Substitutions in a minibinder against ribosomal protein uS8

The binder covers a surface of small ribosomal subunit protein uS8, from an unclassified Parcubacteria group bacterium, made up of several strands, neighboring loops and a short helix. Exposed leucines and aromatic rings lie there among polar and charged side chains. All structures and binding effects described here are model predictions, and experiments might show otherwise.

Target sequence: MLNALLTKIKNGQAVKKETVKEPYSKMNMAVLEILKKYNYIESVSTKSNSQKTIEVKLKYKNNKGVIHGVNNLSLPSRQLYVGYRDIRLVKQGFGLLVLSTPKGIMDGKSARKSKLGGQLLFEIW

Starting binder, 72 residues: SEKDYARPIREAEREHPEELRELLEKLRGMPPEQRDSLLRVFAINYKYLKREKSPGYAQRALENLRELIENQ

Predicted structure:
Amino acid sequence: MLNALLTKIKNGQAVKKETVKEPYSKMNMAVLEILKKYNYIESVSTKSNSQKTIEVKLKYKNNKGVIHGVNNLSLPSRQLYVGYRDIRLVKQGFGLLVLSTPKGIMDGKSARKSKLGGQLLFEIW
Amino acid sequence: SEKDYARPIREAEREHPEELRELLEKLRGMPPEQRDSLLRVFAINYKYLKREKSPGYAQRALENLRELIENQ
């Protein structure tokens, strides 16, 4: 589910799509709000028609996508955990770690400030 | 200065040199930023498992790294 969203965003950016669409889920929406907050996407919206979907407007700067890479950290066989003390910035403070915490989906900086660890989901830069 | 993950790598190399070499070779084919990120996650996972005193923690961390590489 989350892997499909991230793949769709990365592939859409590679071919310079304006938007990509994904079925609604609470997890996907929470992730996308974080990506919007950190300027990895331009916007996110939902369509309330016969089937709820998320429309993601991709972000470009100087005709280049703003996302340079994504590492999927969700394993089918096992959840990888990190304590809040071990959360580190990716790529000298420009990358973003996203994790699932007891208080919901959070970026690494917010989780560390709240002294919350959790399950690693992905890194993006 | 030295990479954050250098010590876990040296410790894993001492215990499992052949497996670590294989995984490092697979990582060599990746963009440097992606490789660095996965090695940091390996280091975090290695330290977590070691702190938990999980049996075979070095081997388990390497297995998790292999799966991470394969899921990209």
């Amino acid at each position: 589910m989350l892997n499909a969203l991230l793949t769709k965003i990365k592939n859409g950016q590679a071919v310079k799509k304006e938007t990509v669409k994904e079925p609604y889920s609470k997890m996907n929406m929470a992730v996308l709000e974080i990506l919007k907050k950190y300027n990895y996407i331009e916007s996110v919206s939902t369509k309330s028609n016969s089937q709820k979907t998320i429309e993601v407007k991709l972000k470009y700067k100087n005709n280049k996508g703003v996302i340079h890479g994504v590492n999927n950290l969700s394993l089918p066989s096992r959840q990888l955990y990190v304590g809040y003390r071990d959360i580190r910035l990716v790529k000298q403070g420009f990358g973003l770690l996203v994790l699932s915490t007891p208080k919901g989906i959070m970026d690494g900086k917010s989780a560390r400030k709240s002294k919350l660890g959790g399950q690693l989901l992905f890194e993006i830069w | 200065s030295e990479k954050d993950y250098a010590r876990p790598i040296r410790e894993a190399e001492r215990e499992h040199p052949e497996e670590l070499r294989e995984l490092l070779e697979k990582l060599r084919g990746m963009p440097p930023e992606q490789r660095d990120s996965l090695l940091r996650v390996f280091a975090i996972n290695y330290k977590y498992l070691k702190r938990e005193k999980s049996p075979g923690y070095a081997q388990r961390a390497l297995e998790n790294l292999r799966e991470l590489i394969e899921n990209q």

The binder meets this surface mainly through its third helix, which runs past target Trp125, Asn71, Leu73 and Tyr81, and its fourth, which lies against target Leu75 and Leu80. Every substitution is in the binder. Each design is made from and compared with the current lead, initially the starting sequence.

The first design is p.Gln34Ser, in the third helix, where the glutamine hydrogen-bonds to target Asn71 and rests against both it and Trp125. With this substitution, the binder may well bind the target more avidly. Serine keeps the hydrogen bonds and the Trp125 contact, giving up only the packing against Asn71. A shorter side chain plausibly makes the same bonds with less flexibility to lose. This design becomes the current lead.

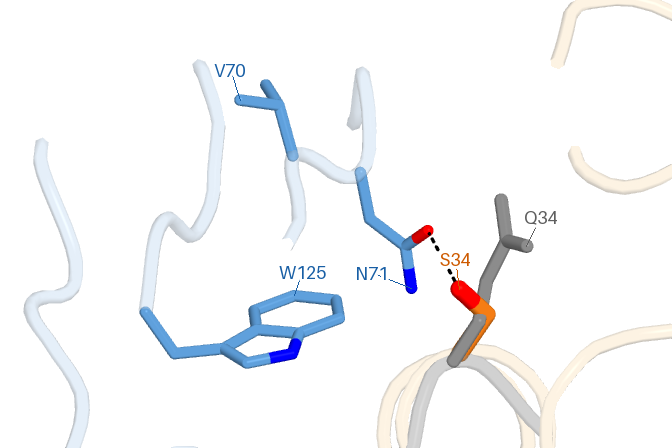
p.Gln34Ser beside target Val70, Asn71 and Trp125, with the old side chain gray, the new one orange and target residues blue. These views use one predicted model apiece and draw its polar contacts as dashes; the text counts only contacts that most of the models share.

In p.Glu33Leu/p.Glu67Arg, the first glutamate lies against target Trp125 and makes a backbone hydrogen bond with Gln92, while the second touches target Leu75 and hydrogen-bonds to Ser77. The predicted binding verdict is strongly unfavorable. The variant has no reliable pose from which to read contacts. Arginine might be repelled by nearby target Arg78, but either substitution could be responsible.

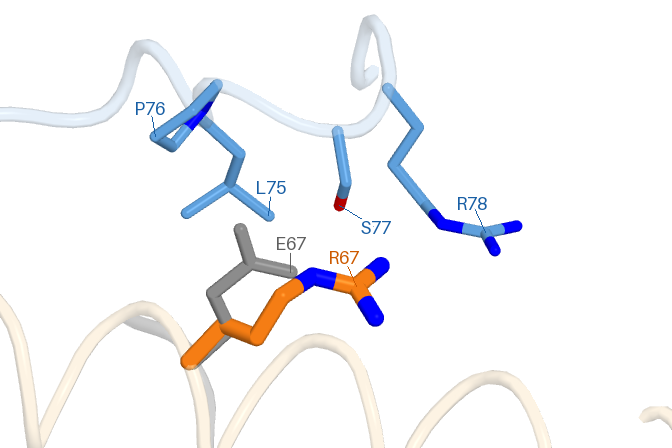
p.Glu67Arg, laid onto the earlier design's pose, with target Leu75, Pro76, Ser77 and Arg78.

Next, p.Asp36Asn/p.Asn45Tyr is examined, replacing third-helix residues that only graze target Gln92 and Leu80, respectively. Predicted binding is greatly diminished. Asn36 makes no lasting contact, while Tyr45 settles against target Leu80 and Tyr81. The added packing does not explain the loss, which could reflect either the ring's bulk or the missing charge.

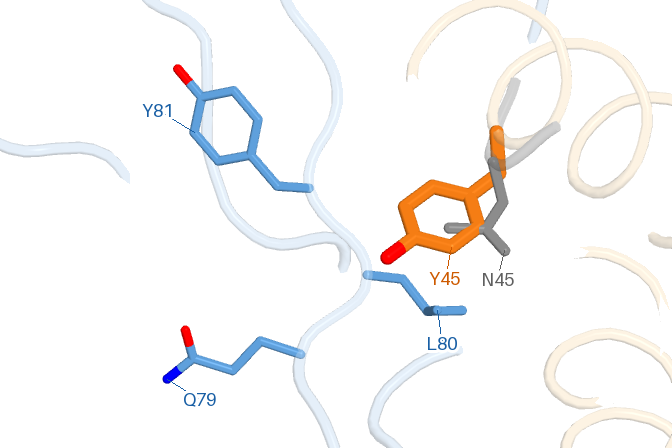
p.Asn45Tyr with target Gln79, Leu80 and Tyr81.

The substitution p.Tyr48Arg removes a third-helix ring that leans on target Tyr81. Following it, the binder is predicted to bind about as strongly as before. The arginine lies near target Arg78, which carries the same charge, so the aromatic contact appears dispensable. The current lead is retained.

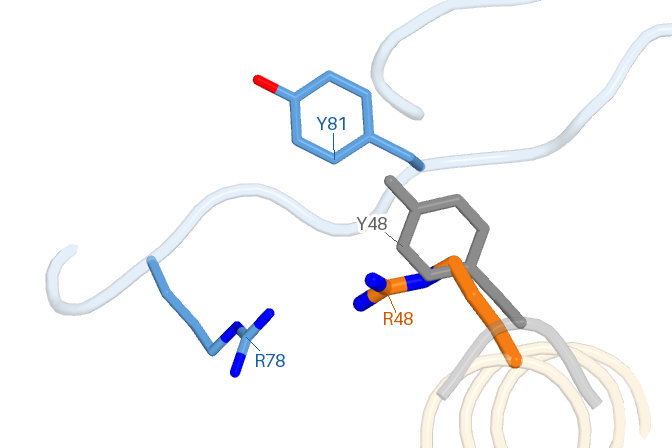
p.Tyr48Arg with target Arg78 and Tyr81.

The design p.Ser34Trp/p.Arg60Ala replaces the serine bonded to target Asn71 and a fourth-helix arginine close to target Arg78. In short, the prediction is worse binding. Trp34 spreads across target Gly69, Val70, Asn71 and Trp125 but lacks the serine's hydrogen bonds, and Ala60 has no steady partner. Binder Asn64 and Gln72 also lose their bonds to target Arg78 and Asn72, although Gln72 gains one to Asn71. This disturbed polar network may outweigh any relief of charge repulsion.

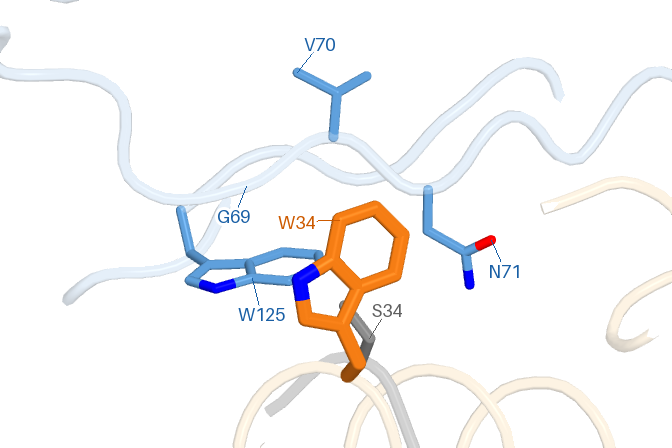
p.Ser34Trp with target Gly69, Val70, Asn71 and Trp125.

In p.Glu33Lys/p.Leu68Lys, the substitutions affect the glutamate beside target Trp125 and a fourth-helix leucine nestled among target Leu73, Leu75 and Leu80. For this variant, predicted affinity declines sharply. No dependable binding arrangement emerges. Burying a charge among leucines is costly and is a likely cause, although the charge reversal at position 33 may contribute.

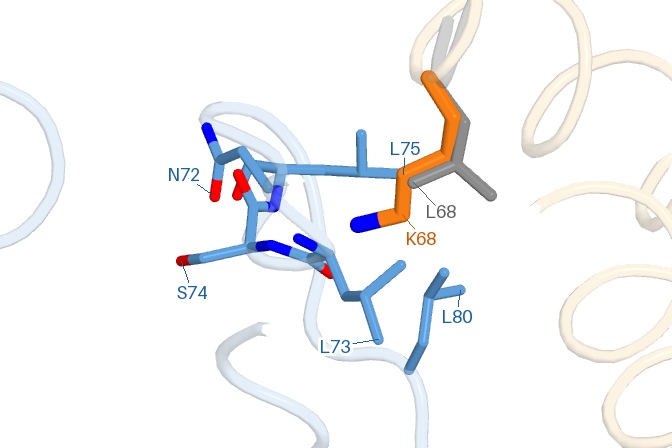
p.Leu68Lys, laid onto the earlier design's pose, with target Leu73, Leu75 and Leu80.

The pair p.Ser34Glu/p.Glu67Gln alters residues that hydrogen-bond to target Asn71 and Ser77, respectively. With both changes, the binder is expected to bind less avidly. Glu34 touches target Asn71 and Trp125 but keeps only the backbone bond to Asn71. Gln67 stays on target Leu75 without bonding to Ser77. The poorer hydrogen bonding at position 34 may matter, but the two effects cannot be separated.

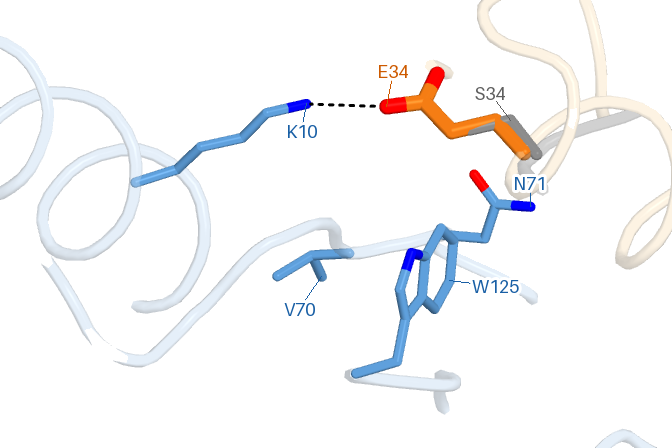
p.Ser34Glu with target Lys10, Val70, Asn71 and Trp125.

The substitution p.Asn64Asp puts a charge on a fourth-helix residue that hydrogen-bonds to target Arg78 and touches Leu80. Here the computed verdict is neutral. Aspartate forms a salt bridge with Arg78 and packs against it, Leu75 and Leu80, while binder Glu67 reaches target Pro76. The cost of stripping water from the new charge may cancel the gain. The change is not carried forward.

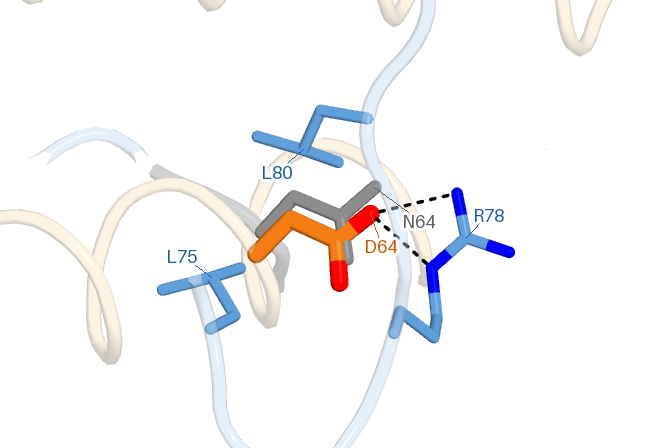
p.Asn64Asp with target Leu75, Arg78 and Leu80.

The design p.Leu38Val/p.Glu67Lys shortens a third-helix leucine resting on target Asn71 and reverses the charge beside target Leu75 and Ser77. Modelled binding is severely reduced. The binder's placement becomes uncertain. As with arginine earlier, a positive residue at position 67 may suit this loop poorly, but valine also has less reach than leucine and is less favorable in helices.

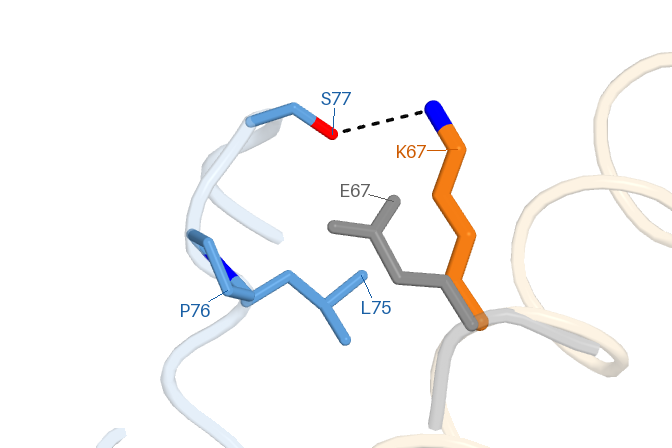
p.Glu67Lys with target Leu75, Pro76 and Ser77.

In p.Lys47Arg/p.Gln72Asn, the lysine just brushes target Leu89, and the C-terminal glutamine touches target Asn71 and hydrogen-bonds to the backbone of target Asn72. Following these substitutions, predicted binding is about as strong as before. Arg47 gains a salt bridge with target Asp86, and the new asparagine preserves the backbone bond. Both changes conserve the side chain's chemistry, and the extra ion pair seems to add little. Neither is kept.

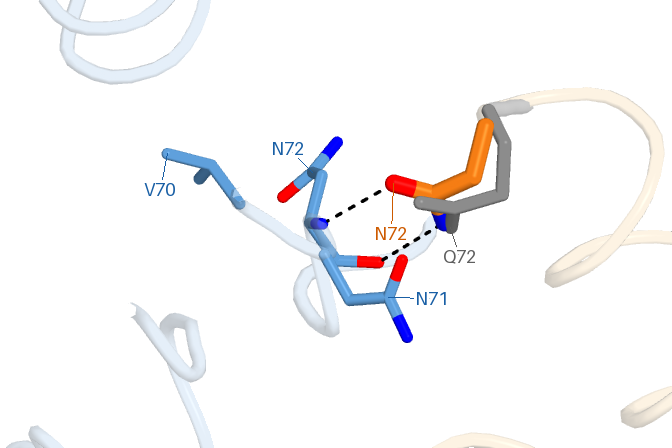
p.Gln72Asn with target Val70, Asn71 and Asn72.

The pair p.Asn45His/p.Asn71Glu replaces two lightly engaged binder asparagines, the first near target Leu80 and the second near target Asn72, Leu75 and Pro76. The short version is that much worse binding is predicted. His45 packs against Leu80, Glu71 against Leu75 and Pro76, and binder Ile44 gains contact with target Asp86. These gains do not account for the result. A charge against nonpolar residues may be costly, and this is another unfavorable design with a ring at position 45.

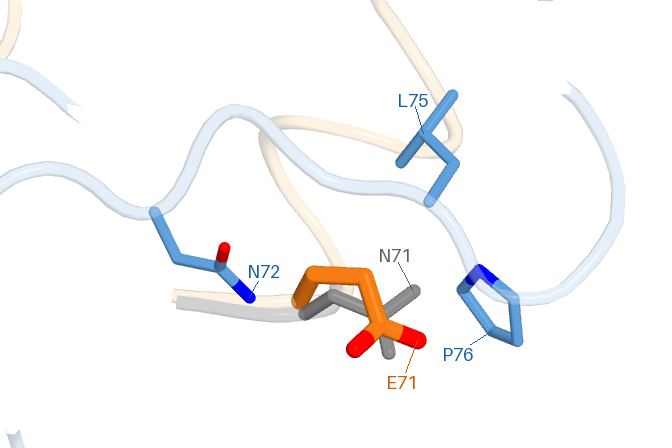
Binder p.Asn71Glu with target Asn72, Leu75 and Pro76.

The design p.Leu38Glu/p.Asn64Gln changes the leucine on target Asn71 and lengthens the amide bonded to target Arg78. For this variant, computed affinity falls steeply. The complex cannot be modelled with confidence. Both designs that replace Leu38 lose a defined pose, suggesting that its nonpolar bulk matters, though each carries a second substitution.

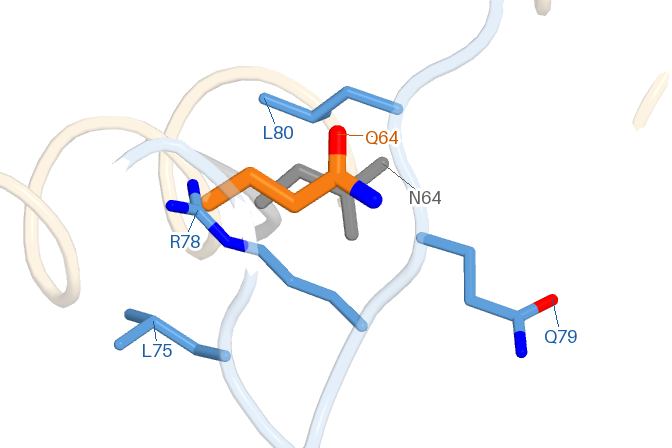
p.Asn64Gln with target Leu75, Arg78, Gln79 and Leu80.

In p.Ser34Asp/p.Val41Phe, the serine is bonded to target Asn71 and the third-helix valine sits against target Leu73 and Leu120. With these substitutions, the binder is predicted to bind far less avidly. It has no well-defined position on the target. Phenylalanine may be too large for the valine's space, and aspartate may be a poor stand-in for the serine hydroxyl.

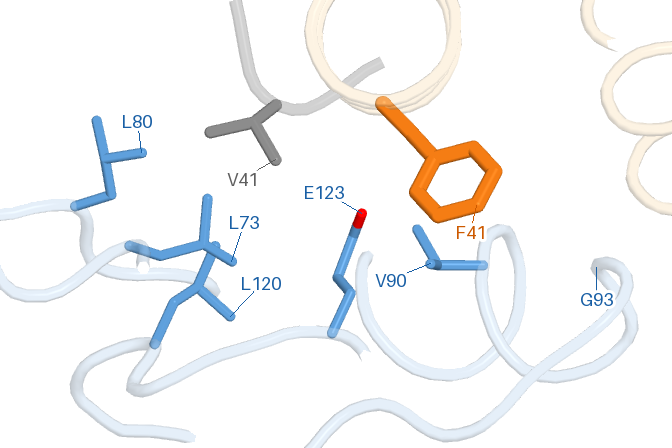
p.Val41Phe with target Leu73, Leu80, Val90, Leu120 and Glu123.

The design p.Asp4Glu/p.Tyr48Arg combines a change in the N-terminal loop, where aspartate touches target Leu89, with replacement of the tyrosine on target Tyr81. The predicted verdict on binding is favorable. Both new residues only skim those partners. Binder Ile44 shifts from target Val82 to Asp86, and binder Asn64 packs against target Arg78. Since p.Tyr48Arg alone is neutral, the gain seems to need Glu4, by itself or in combination, but the contacts offer no clear reason. Both substitutions enter the current lead.

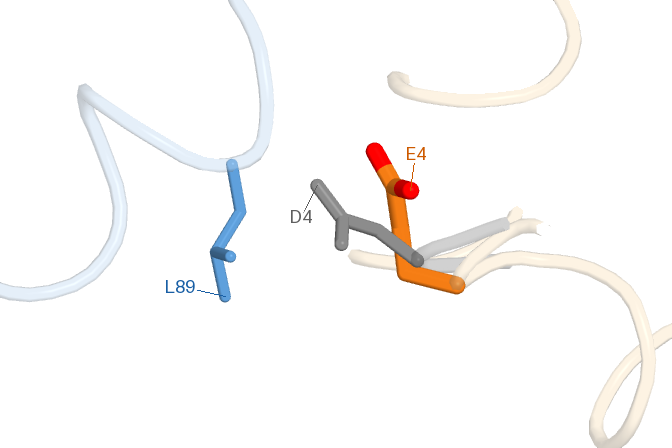
p.Asp4Glu with target Leu89.

Next comes p.Ser37Gly/p.Glu67Ala. The third-helix serine hydrogen-bonds to target Asn71 and Glu123, and the glutamate lies on target Leu75 and Pro76 while bonding to Ser77. Predicted binding is enhanced. Gly37 makes only faint contact, Ala67 retains just Leu75, and binder Glu33 loses its backbone bond to target Gln92. The contact changes alone do not explain the gain. Smaller residues may let the helices settle more comfortably with fewer polar groups buried, though neither substitution can be credited separately. This design becomes the current lead.

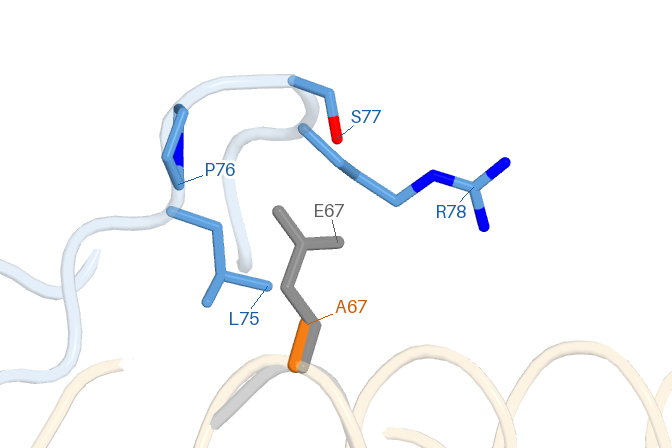
p.Glu67Ala with target Leu75, Pro76, Ser77 and Arg78.

In p.Glu4Lys/p.Arg40Met, the glutamate grazes target Leu89, while the third-helix arginine hydrogen-bonds to that residue's backbone and to Gln92, and packs against Val90 and Gln92. Following these changes, binding is expected to remain about the same. Lys4 has no steady contact, Met40 rests on target Leu89, and binder Ile44 regains target Val82. Nonpolar packing may compensate for the lost hydrogen bonds. The current lead is unchanged.

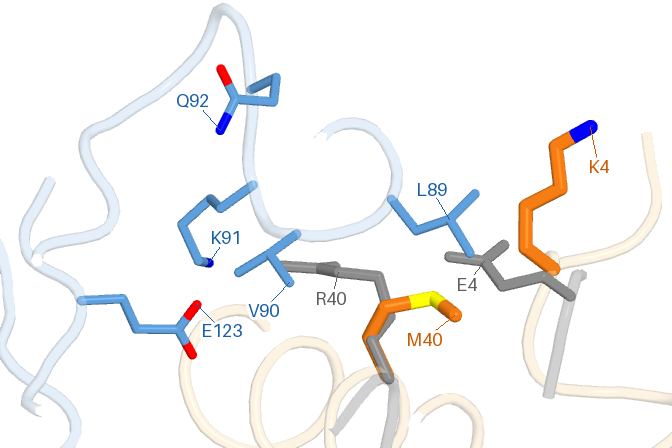
p.Arg40Met and p.Glu4Lys with target Leu89, Val90, Lys91, Gln92 and Glu123.

The substitution p.Gln72Arg replaces the terminal glutamine, which touches target Asn71 and Asn72 and bonds to the latter's backbone. In brief, worse binding is predicted. Arginine makes no lasting contact with the target. Together with the tolerated asparagine, this suggests that a neutral amide helps tether the binder's end.

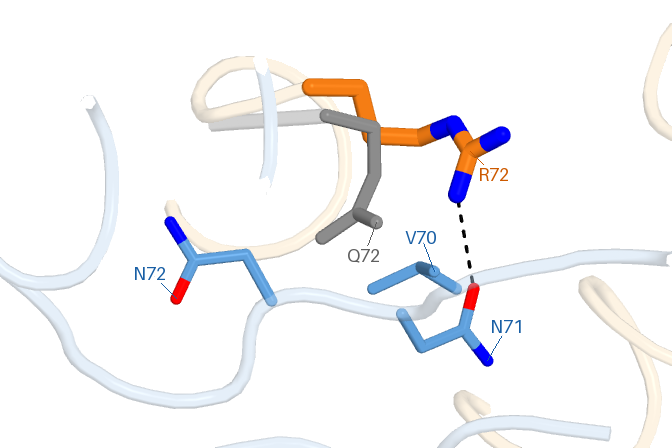
p.Gln72Arg with target Val70, Asn71 and Asn72.

The best design overall is p.Asp4Glu/p.Gln34Ser/p.Ser37Gly/p.Tyr48Arg/p.Glu67Ala. It has a confidently modelled interface and is predicted to bind far better than the starting binder.

Final sequence: SEKEYARPIREAEREHPEELRELLEKLRGMPPESRDGLLRVFAINYKRLKREKSPGYAQRALENLRALIENQ

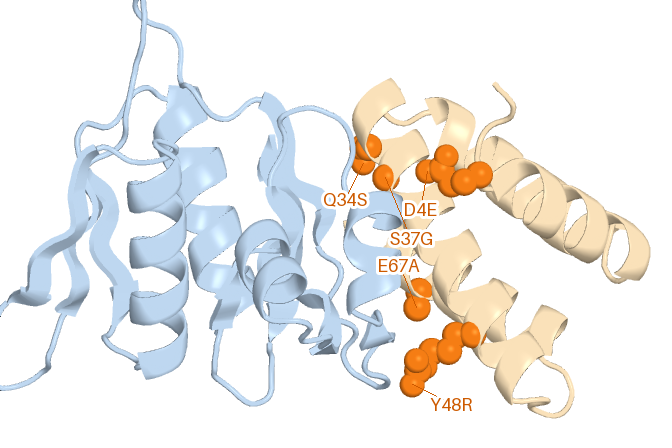
The whole final complex, with the target pale blue, the binder pale orange and side chains that differ from the start shown as orange spheres.

The predictions favor a binder that covers this target's leucines with moderately sized nonpolar side chains. Binder Val41 meets target Leu73 and Leu120, Leu68 meets Leu73, Leu75 and Leu80, and Ile44 meets Asp86, Leu89 and Val90. Binder Leu38 and Glu33 rest on target Asn71 and Trp125, respectively. Polar anchoring is best supplied by a small hydroxyl at binder position 34, facing target Asn71, and an amide at position 72, facing the backbone of target Asn72. Small residues at binder positions 37 and 67 are favored as a pair, while positions 40, 48 and 64 tolerate some variation.

The predictions disfavor arginine at binder position 72. On the less certain evidence of paired substitutions, they also argue against replacing Glu33 or Leu38, and against bulky or acidic residues at 34, rings at 41 or 45, positive charge at 67 or 68, and glutamate at 71. Added salt bridges bring no evident predicted gain, and a compact fit appears to matter more than additional contacts.